The starting design was an antibody Fv that sat with its heavy-chain loops against a partly hydrophobic patch of a thioesterase domain-containing protein, while its light chain reached charged residues alongside. All the structures and outcomes described here came from computation, and none was measured.

The target sequence: MLNSKKIPVKMLSQDAFSSWLGIKILEVEKGRCKVAMTVRKEMLNSMNKAHGGISYSLADTAFGFAANTHGKFAVSIETSINHIEALNEGDYLIAESVIEKVGNKLGFNIVEVKRGDELVALFKGVVYRTNKDWE

The starting Fv: VH: QVQLVQSGAEVKKPGSSVKVSCKASGGTSSSYVFSWVRQAPGQGLEWMGGIDVFEEKANYAQKFQGRVTITADESTSTAYMELSSLRSEDTAVYYCARADLERGGLPLDYWGRGTLVTVSS VL: DIQMTQSPSTLSASVGDRVTITCRASEGISYGLAWYQQKPGKAPKLLIYKATTLQSGVPSRFSGSRSGTEFTLTISSLQPDDFATYYCQQYYNDILTFGGGTKVEIK

With each chain numbered sequentially, heavy Phe54 in CDR-H2 lay against target Val9, Ile25 and Val28, and its backbone hydrogen-bonded to target Lys6. Heavy Ser31 and Leu101 both touched target Leu26. Salt bridges joined heavy Glu74 to target Lys6, heavy Glu102 to target Lys34, light Asp94 to target Lys24, and light Arg66 to target Glu89. This design was the first parent, meaning the best design so far, from which each variant was made.

The first variant, heavy p.Phe54Tyr/p.Glu102Tyr, came out behind in the prediction. It added a hydroxyl to a ring in hydrophobic surroundings and removed the acid paired with target Lys34. Either could have cost something, but the variant could not be placed reliably on the target.

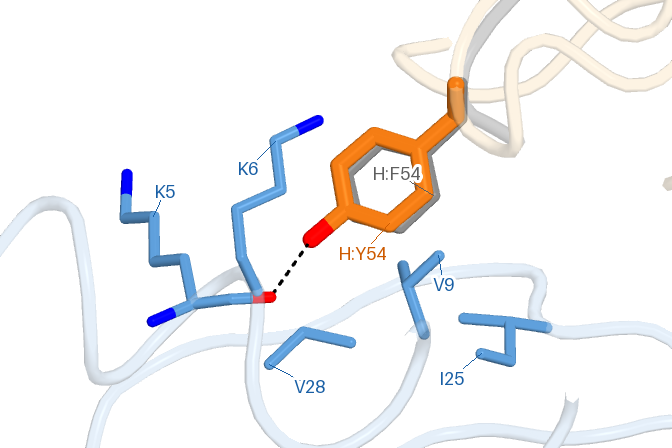
Heavy p.Phe54Tyr near target Val9, Ile25 and Val28, with the old side chain in gray, the new one in orange and target residues in blue. The close-ups each come from a single predicted structure, whose polar contacts are dashed; the text counts only contacts that most of the models share.

With heavy p.Phe54Leu alone, predicted affinity fell sharply. Leucine kept the hydrophobic character but offered less surface than the ring, and no dependable pose emerged. In this parent, at least, the ring's fit against target Val9, Ile25 and Val28 seemed to matter.

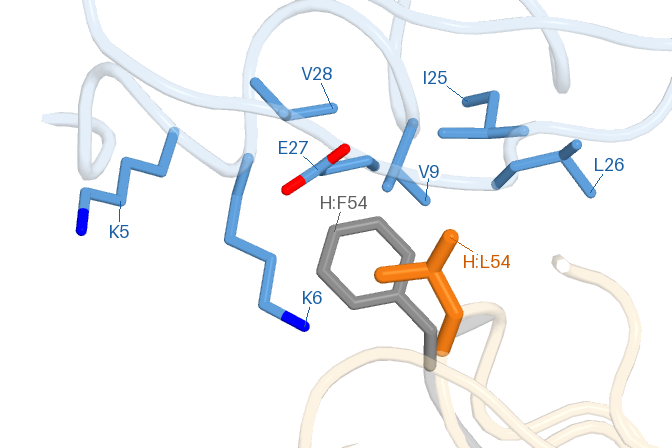
Heavy p.Phe54Leu, overlaid on the parent's pose, beside target Val9, Ile25 and Val28.

Heavy p.Leu101Phe/p.Glu102Lys, in CDR-H3, finished behind the parent in the prediction. Heavy Glu102 had sat near both Glu27 and Lys34 of the target, so reversing its charge might have relieved one repulsion while creating another. The new contacts were uncertain, as was the part played by the bulkier residue at heavy 101.

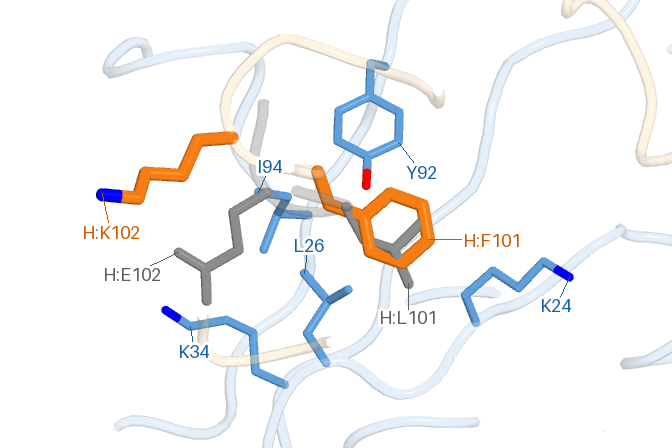
Heavy p.Leu101Phe/p.Glu102Lys with target Leu26, Lys34 and Tyr92.

Light p.Ser30Tyr brought a large fall in predicted affinity. This CDR-L1 serine had hydrogen-bonded to target Glu89. Tyrosine carries its hydroxyl much farther out and perhaps could not fit the same space, though there was no trustworthy structure to confirm that.

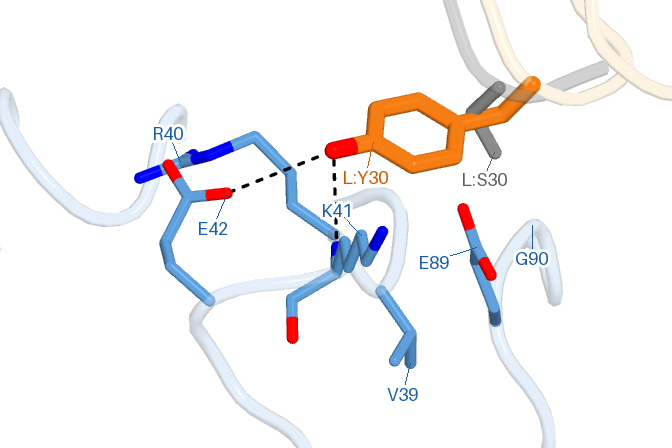
Light p.Ser30Tyr near target Arg40, Lys41 and Glu89.

Combining heavy p.Leu101Phe/p.Gly105Phe with light p.Ser30Arg put the design far behind in the prediction. The original residues had, respectively, rested on target Leu26, grazed target Tyr92 and bonded to target Glu89. All three replacements were larger, so crowding was plausible, but the pose was unresolved and no single substitution could be blamed.

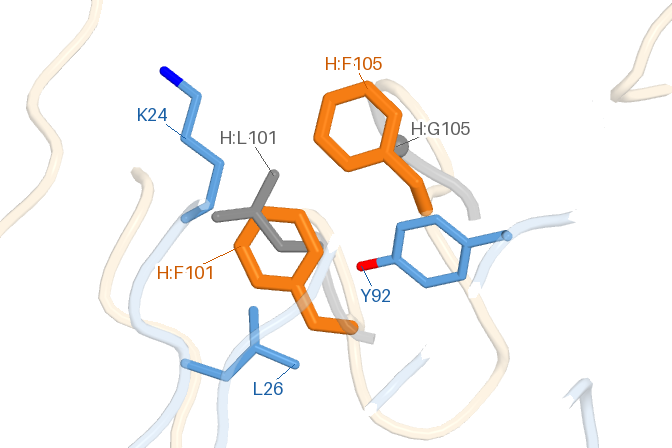
Heavy p.Leu101Phe/p.Gly105Phe with target Lys24, Leu26 and Tyr92.

Predicted affinity dropped steeply for heavy p.Phe54Val/p.Glu55Asp. In the parent, heavy Glu55 had hydrogen-bonded to the backbone of target Ile25, next to the phenylalanine's hydrophobic contacts. Shortening both side chains may have left the loop unable to reach, and the model settled on no clear arrangement.

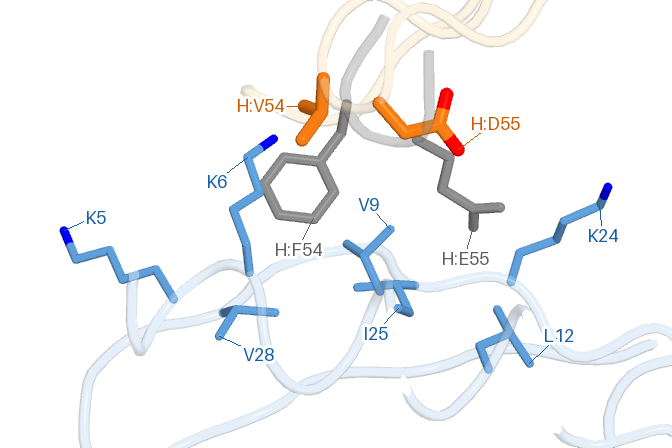
Heavy p.Phe54Val/p.Glu55Asp, superimposed on the parent's pose, near target Val9, Lys24 and Ile25.

Heavy p.Gly105Thr lowered predicted affinity. The glycine had only brushed target Tyr92, and the threonine's position was uncertain, so contacts explained little. Glycine allows backbone shapes that a branched residue resists, which may have mattered in CDR-H3.

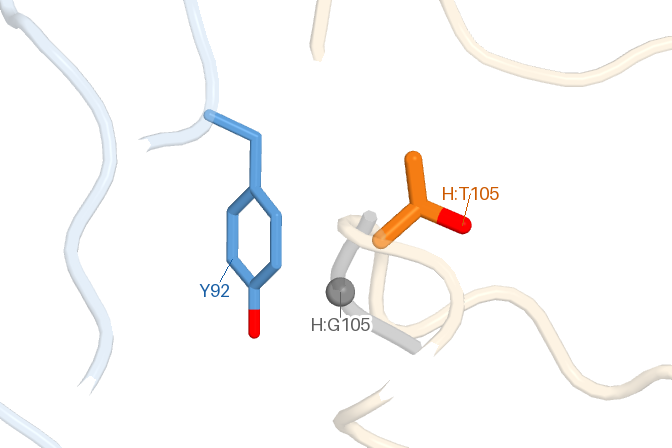
Heavy p.Gly105Thr beside target Tyr92.

The variant carrying heavy p.Ser31Met came out far behind in the prediction. The small CDR-H1 serine had fitted against target Leu26. Methionine might seem a natural partner for leucine, but it yielded no reliable pose, possibly because there was too little room.

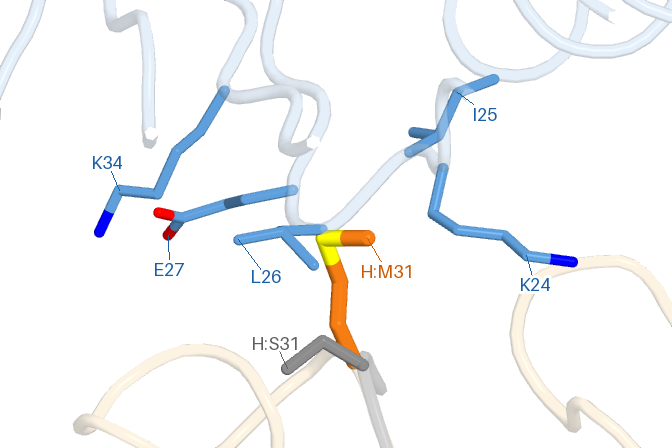
Heavy p.Ser31Met, placed on the parent's pose, with target Ile25, Leu26 and Glu27.

For heavy p.Phe54His, predicted affinity fell a long way. Histidine kept a ring but made it smaller and more polar, presumably a poor match for the valines and isoleucine that phenylalanine had covered on the target. Its own contacts could not be established.

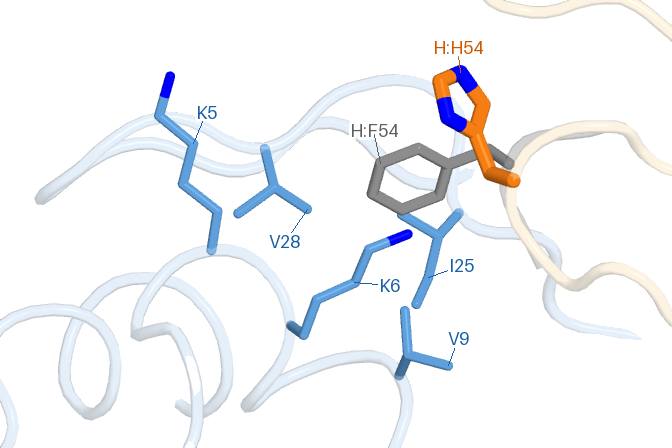
Heavy p.Phe54His, overlaid on the parent's pose, near target Val9, Ile25 and Val28.

With heavy p.Asp52Asn, predicted affinity rose sharply, and this variant became the parent. Neither residue made a lasting contact with the target, so direct contacts did not explain the gain. Removing a charge while keeping nearly the same shape may have helped CDR-H2, which also carried heavy Glu55 and Glu56, settle into a suitable conformation.

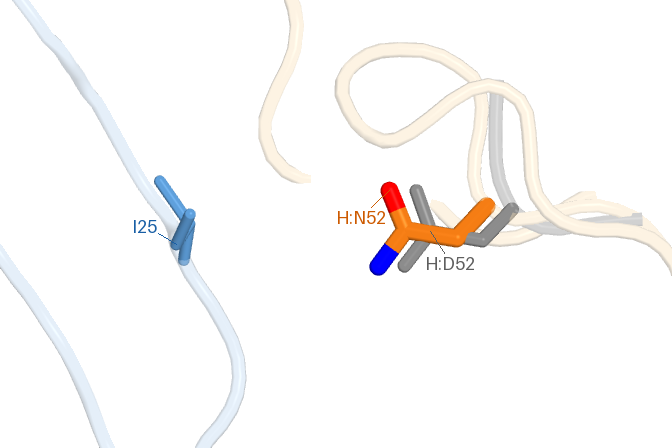
Heavy p.Asp52Asn shown with target Ile25.

On that parent, light p.Ser30Asp came out behind in the prediction. The aspartate gained contact with target Lys41, including a hydrogen bond to its backbone, but lost the serine's bond to target Glu89 and set a negative charge beside that acid. The repulsion probably outweighed the gain.

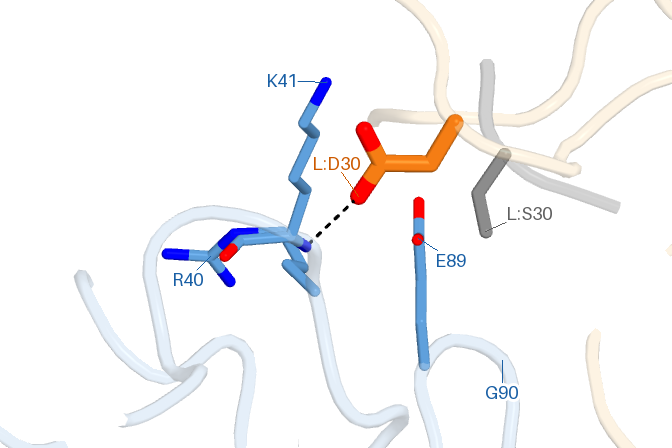
Light p.Ser30Asp with target Lys41 and Glu89.

Light p.Tyr31Ser/p.Asp94Val sent predicted affinity steeply down. Light Tyr31 had by now only skimmed target Glu89 and Gly90, whereas light Asp94 in CDR-L3 had formed a salt bridge with target Lys24. Neither replacement held a contact. The lost bridge was the likelier cause, although the substitutions were not tested separately.

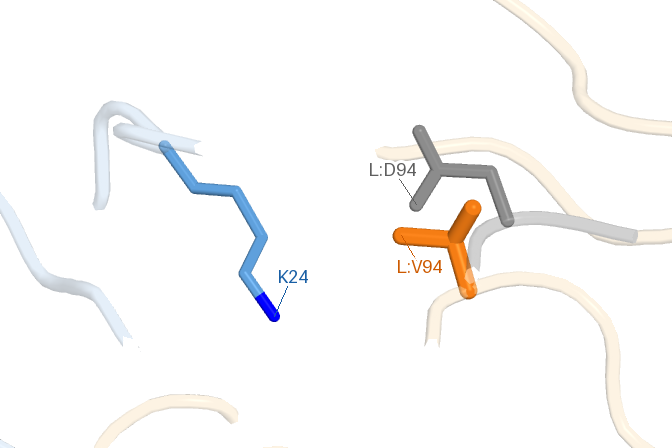
Light p.Asp94Val beside target Lys24.

Heavy p.Phe34Ile/p.Pro107Ile together with light p.Tyr92Leu came out ahead in the prediction, and all three were carried forward. The two heavy positions had no stable target contact before or after, and light 92 gave up its contact with target Arg40. Elsewhere, heavy Ser31 gained a hydrogen bond to the backbone of target Ile25, while heavy Leu101 lost touch with target Leu26. This suggested a resettling of the loops that could not be credited to any one substitution.

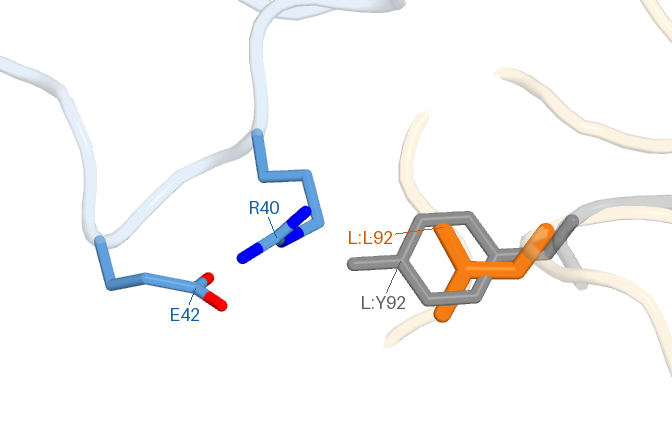
Light p.Tyr92Leu near target Arg40 and Glu42.

Predicted affinity fell with heavy p.Gly104Ile. Like the glycine, the isoleucine made only glancing contact with target Tyr92. The added bulk bought no new interaction and may have restricted the backbone of CDR-H3.

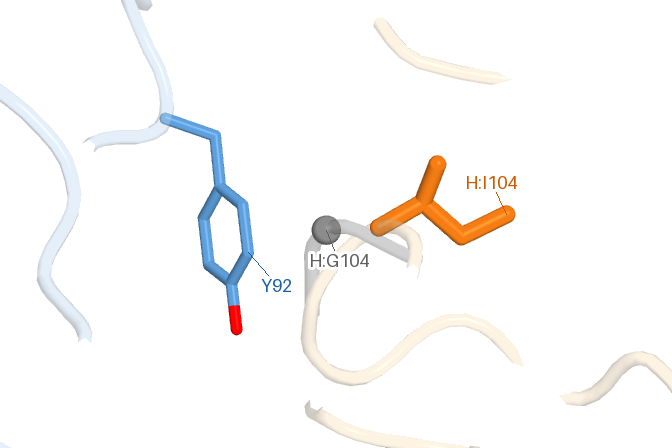
Heavy p.Gly104Ile next to target Tyr92.

Heavy p.Phe54Tyr/p.Leu101Phe landed far behind in the prediction. The tyrosine kept the old contacts and added a hydrogen bond to the backbone of target Lys5, while heavy Phe101 touched target Leu26 as well as Lys24. Heavy Ser30 and Ser31 also gained bonds to the backbone of target Leu26. Heavy Glu55, however, traded its bond to target Ile25 for contact with target Val9. An acid against a hydrophobic side chain may have been costly, but the contacts did not fully account for so large a fall.

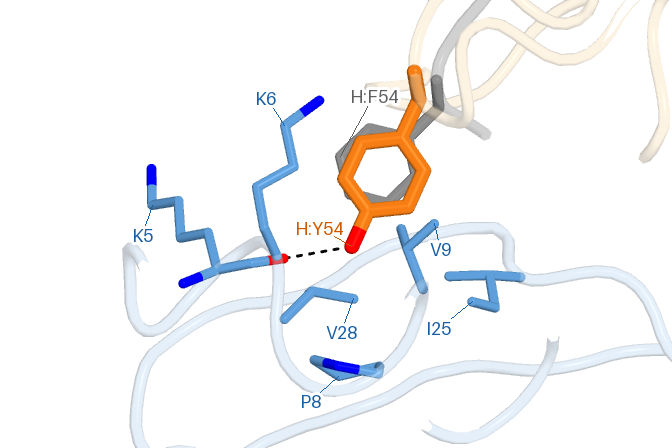
Heavy p.Phe54Tyr among target Lys5, Lys6, Val9 and Ile25.

Heavy p.Phe54Leu/p.Ala58Thr raised predicted affinity, and both substitutions were kept. The leucine lay against target Lys5, Val9 and Ile25, giving up the contact with target Val28 and the backbone bond to target Lys6. Heavy Glu74 switched its salt bridge from target Lys6 to Lys5, heavy Lys57 came near the like-charged target Lys24, and heavy 58 still held no contact. Recall that this leucine alone had come out far behind on the starting design. Its effect apparently depended on the threonine, the intervening substitutions, or both.

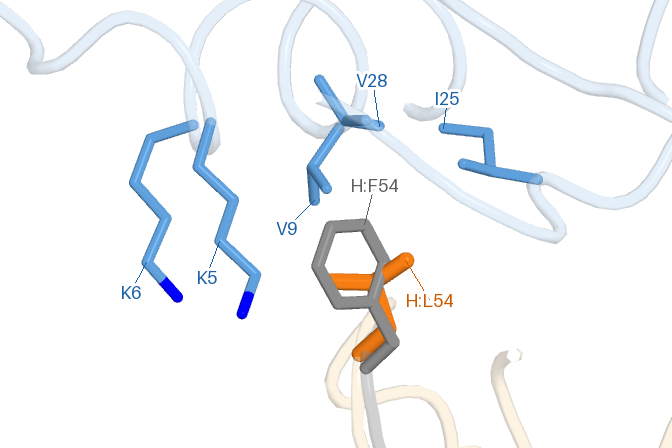
Heavy p.Phe54Leu with target Lys5, Val9 and Ile25.

That variant was the best overall, far ahead of the start in the prediction. It carried heavy p.Phe34Ile/p.Asp52Asn/p.Phe54Leu/p.Ala58Thr/p.Pro107Ile and light p.Tyr92Leu. Its interface was modelled with confidence and included a salt bridge from heavy Glu56 to target Lys6.

The final Fv: VH: QVQLVQSGAEVKKPGSSVKVSCKASGGTSSSYVISWVRQAPGQGLEWMGGINVLEEKTNYAQKFQGRVTITADESTSTAYMELSSLRSEDTAVYYCARADLERGGLILDYWGRGTLVTVSS VL: DIQMTQSPSTLSASVGDRVTITCRASEGISYGLAWYQQKPGKAPKLLIYKATTLQSGVPSRFSGSRSGTEFTLTISSLQPDDFATYYCQQYLNDILTFGGGTKVEIK

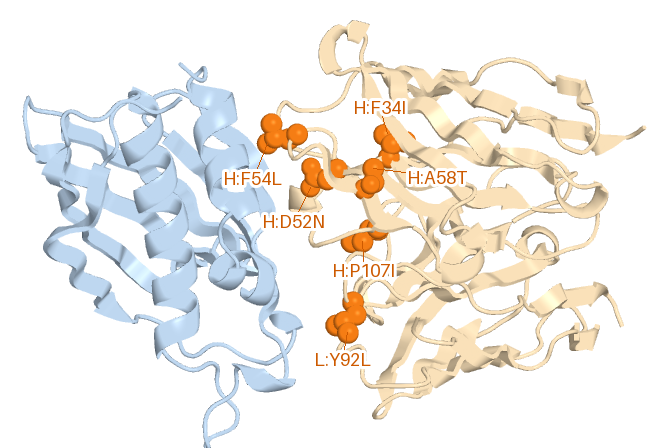
The whole final complex, with the target in pale blue, the binder in pale orange and side chains that differ from the start as orange spheres.

So what did this target want? The predictions favored a hydrophobic side chain at heavy 54 against target Val9 and Ile25: phenylalanine originally, or leucine in the final setting. They favored hydrogen bonds to the target backbone around Ile25 and Leu26, from a small serine at heavy 31 and a glutamate at heavy 55, with the backbone of heavy Leu101 bonding to target Tyr92. Around that center, the preferred design met the target's lysines with acids at heavy 56, 74 and 102 and light 94, and kept a small, neutral serine at light 30 beside target Glu89.

The predictions argued against polar rings at heavy 54, bulk at heavy 31 or light 30, an acid next to target Glu89, and replacing the glycines at heavy 104 and 105. They also favored attention to residues behind the contact surface, since the largest gain came from a neutral asparagine at heavy 52 that had no steady hold on the target.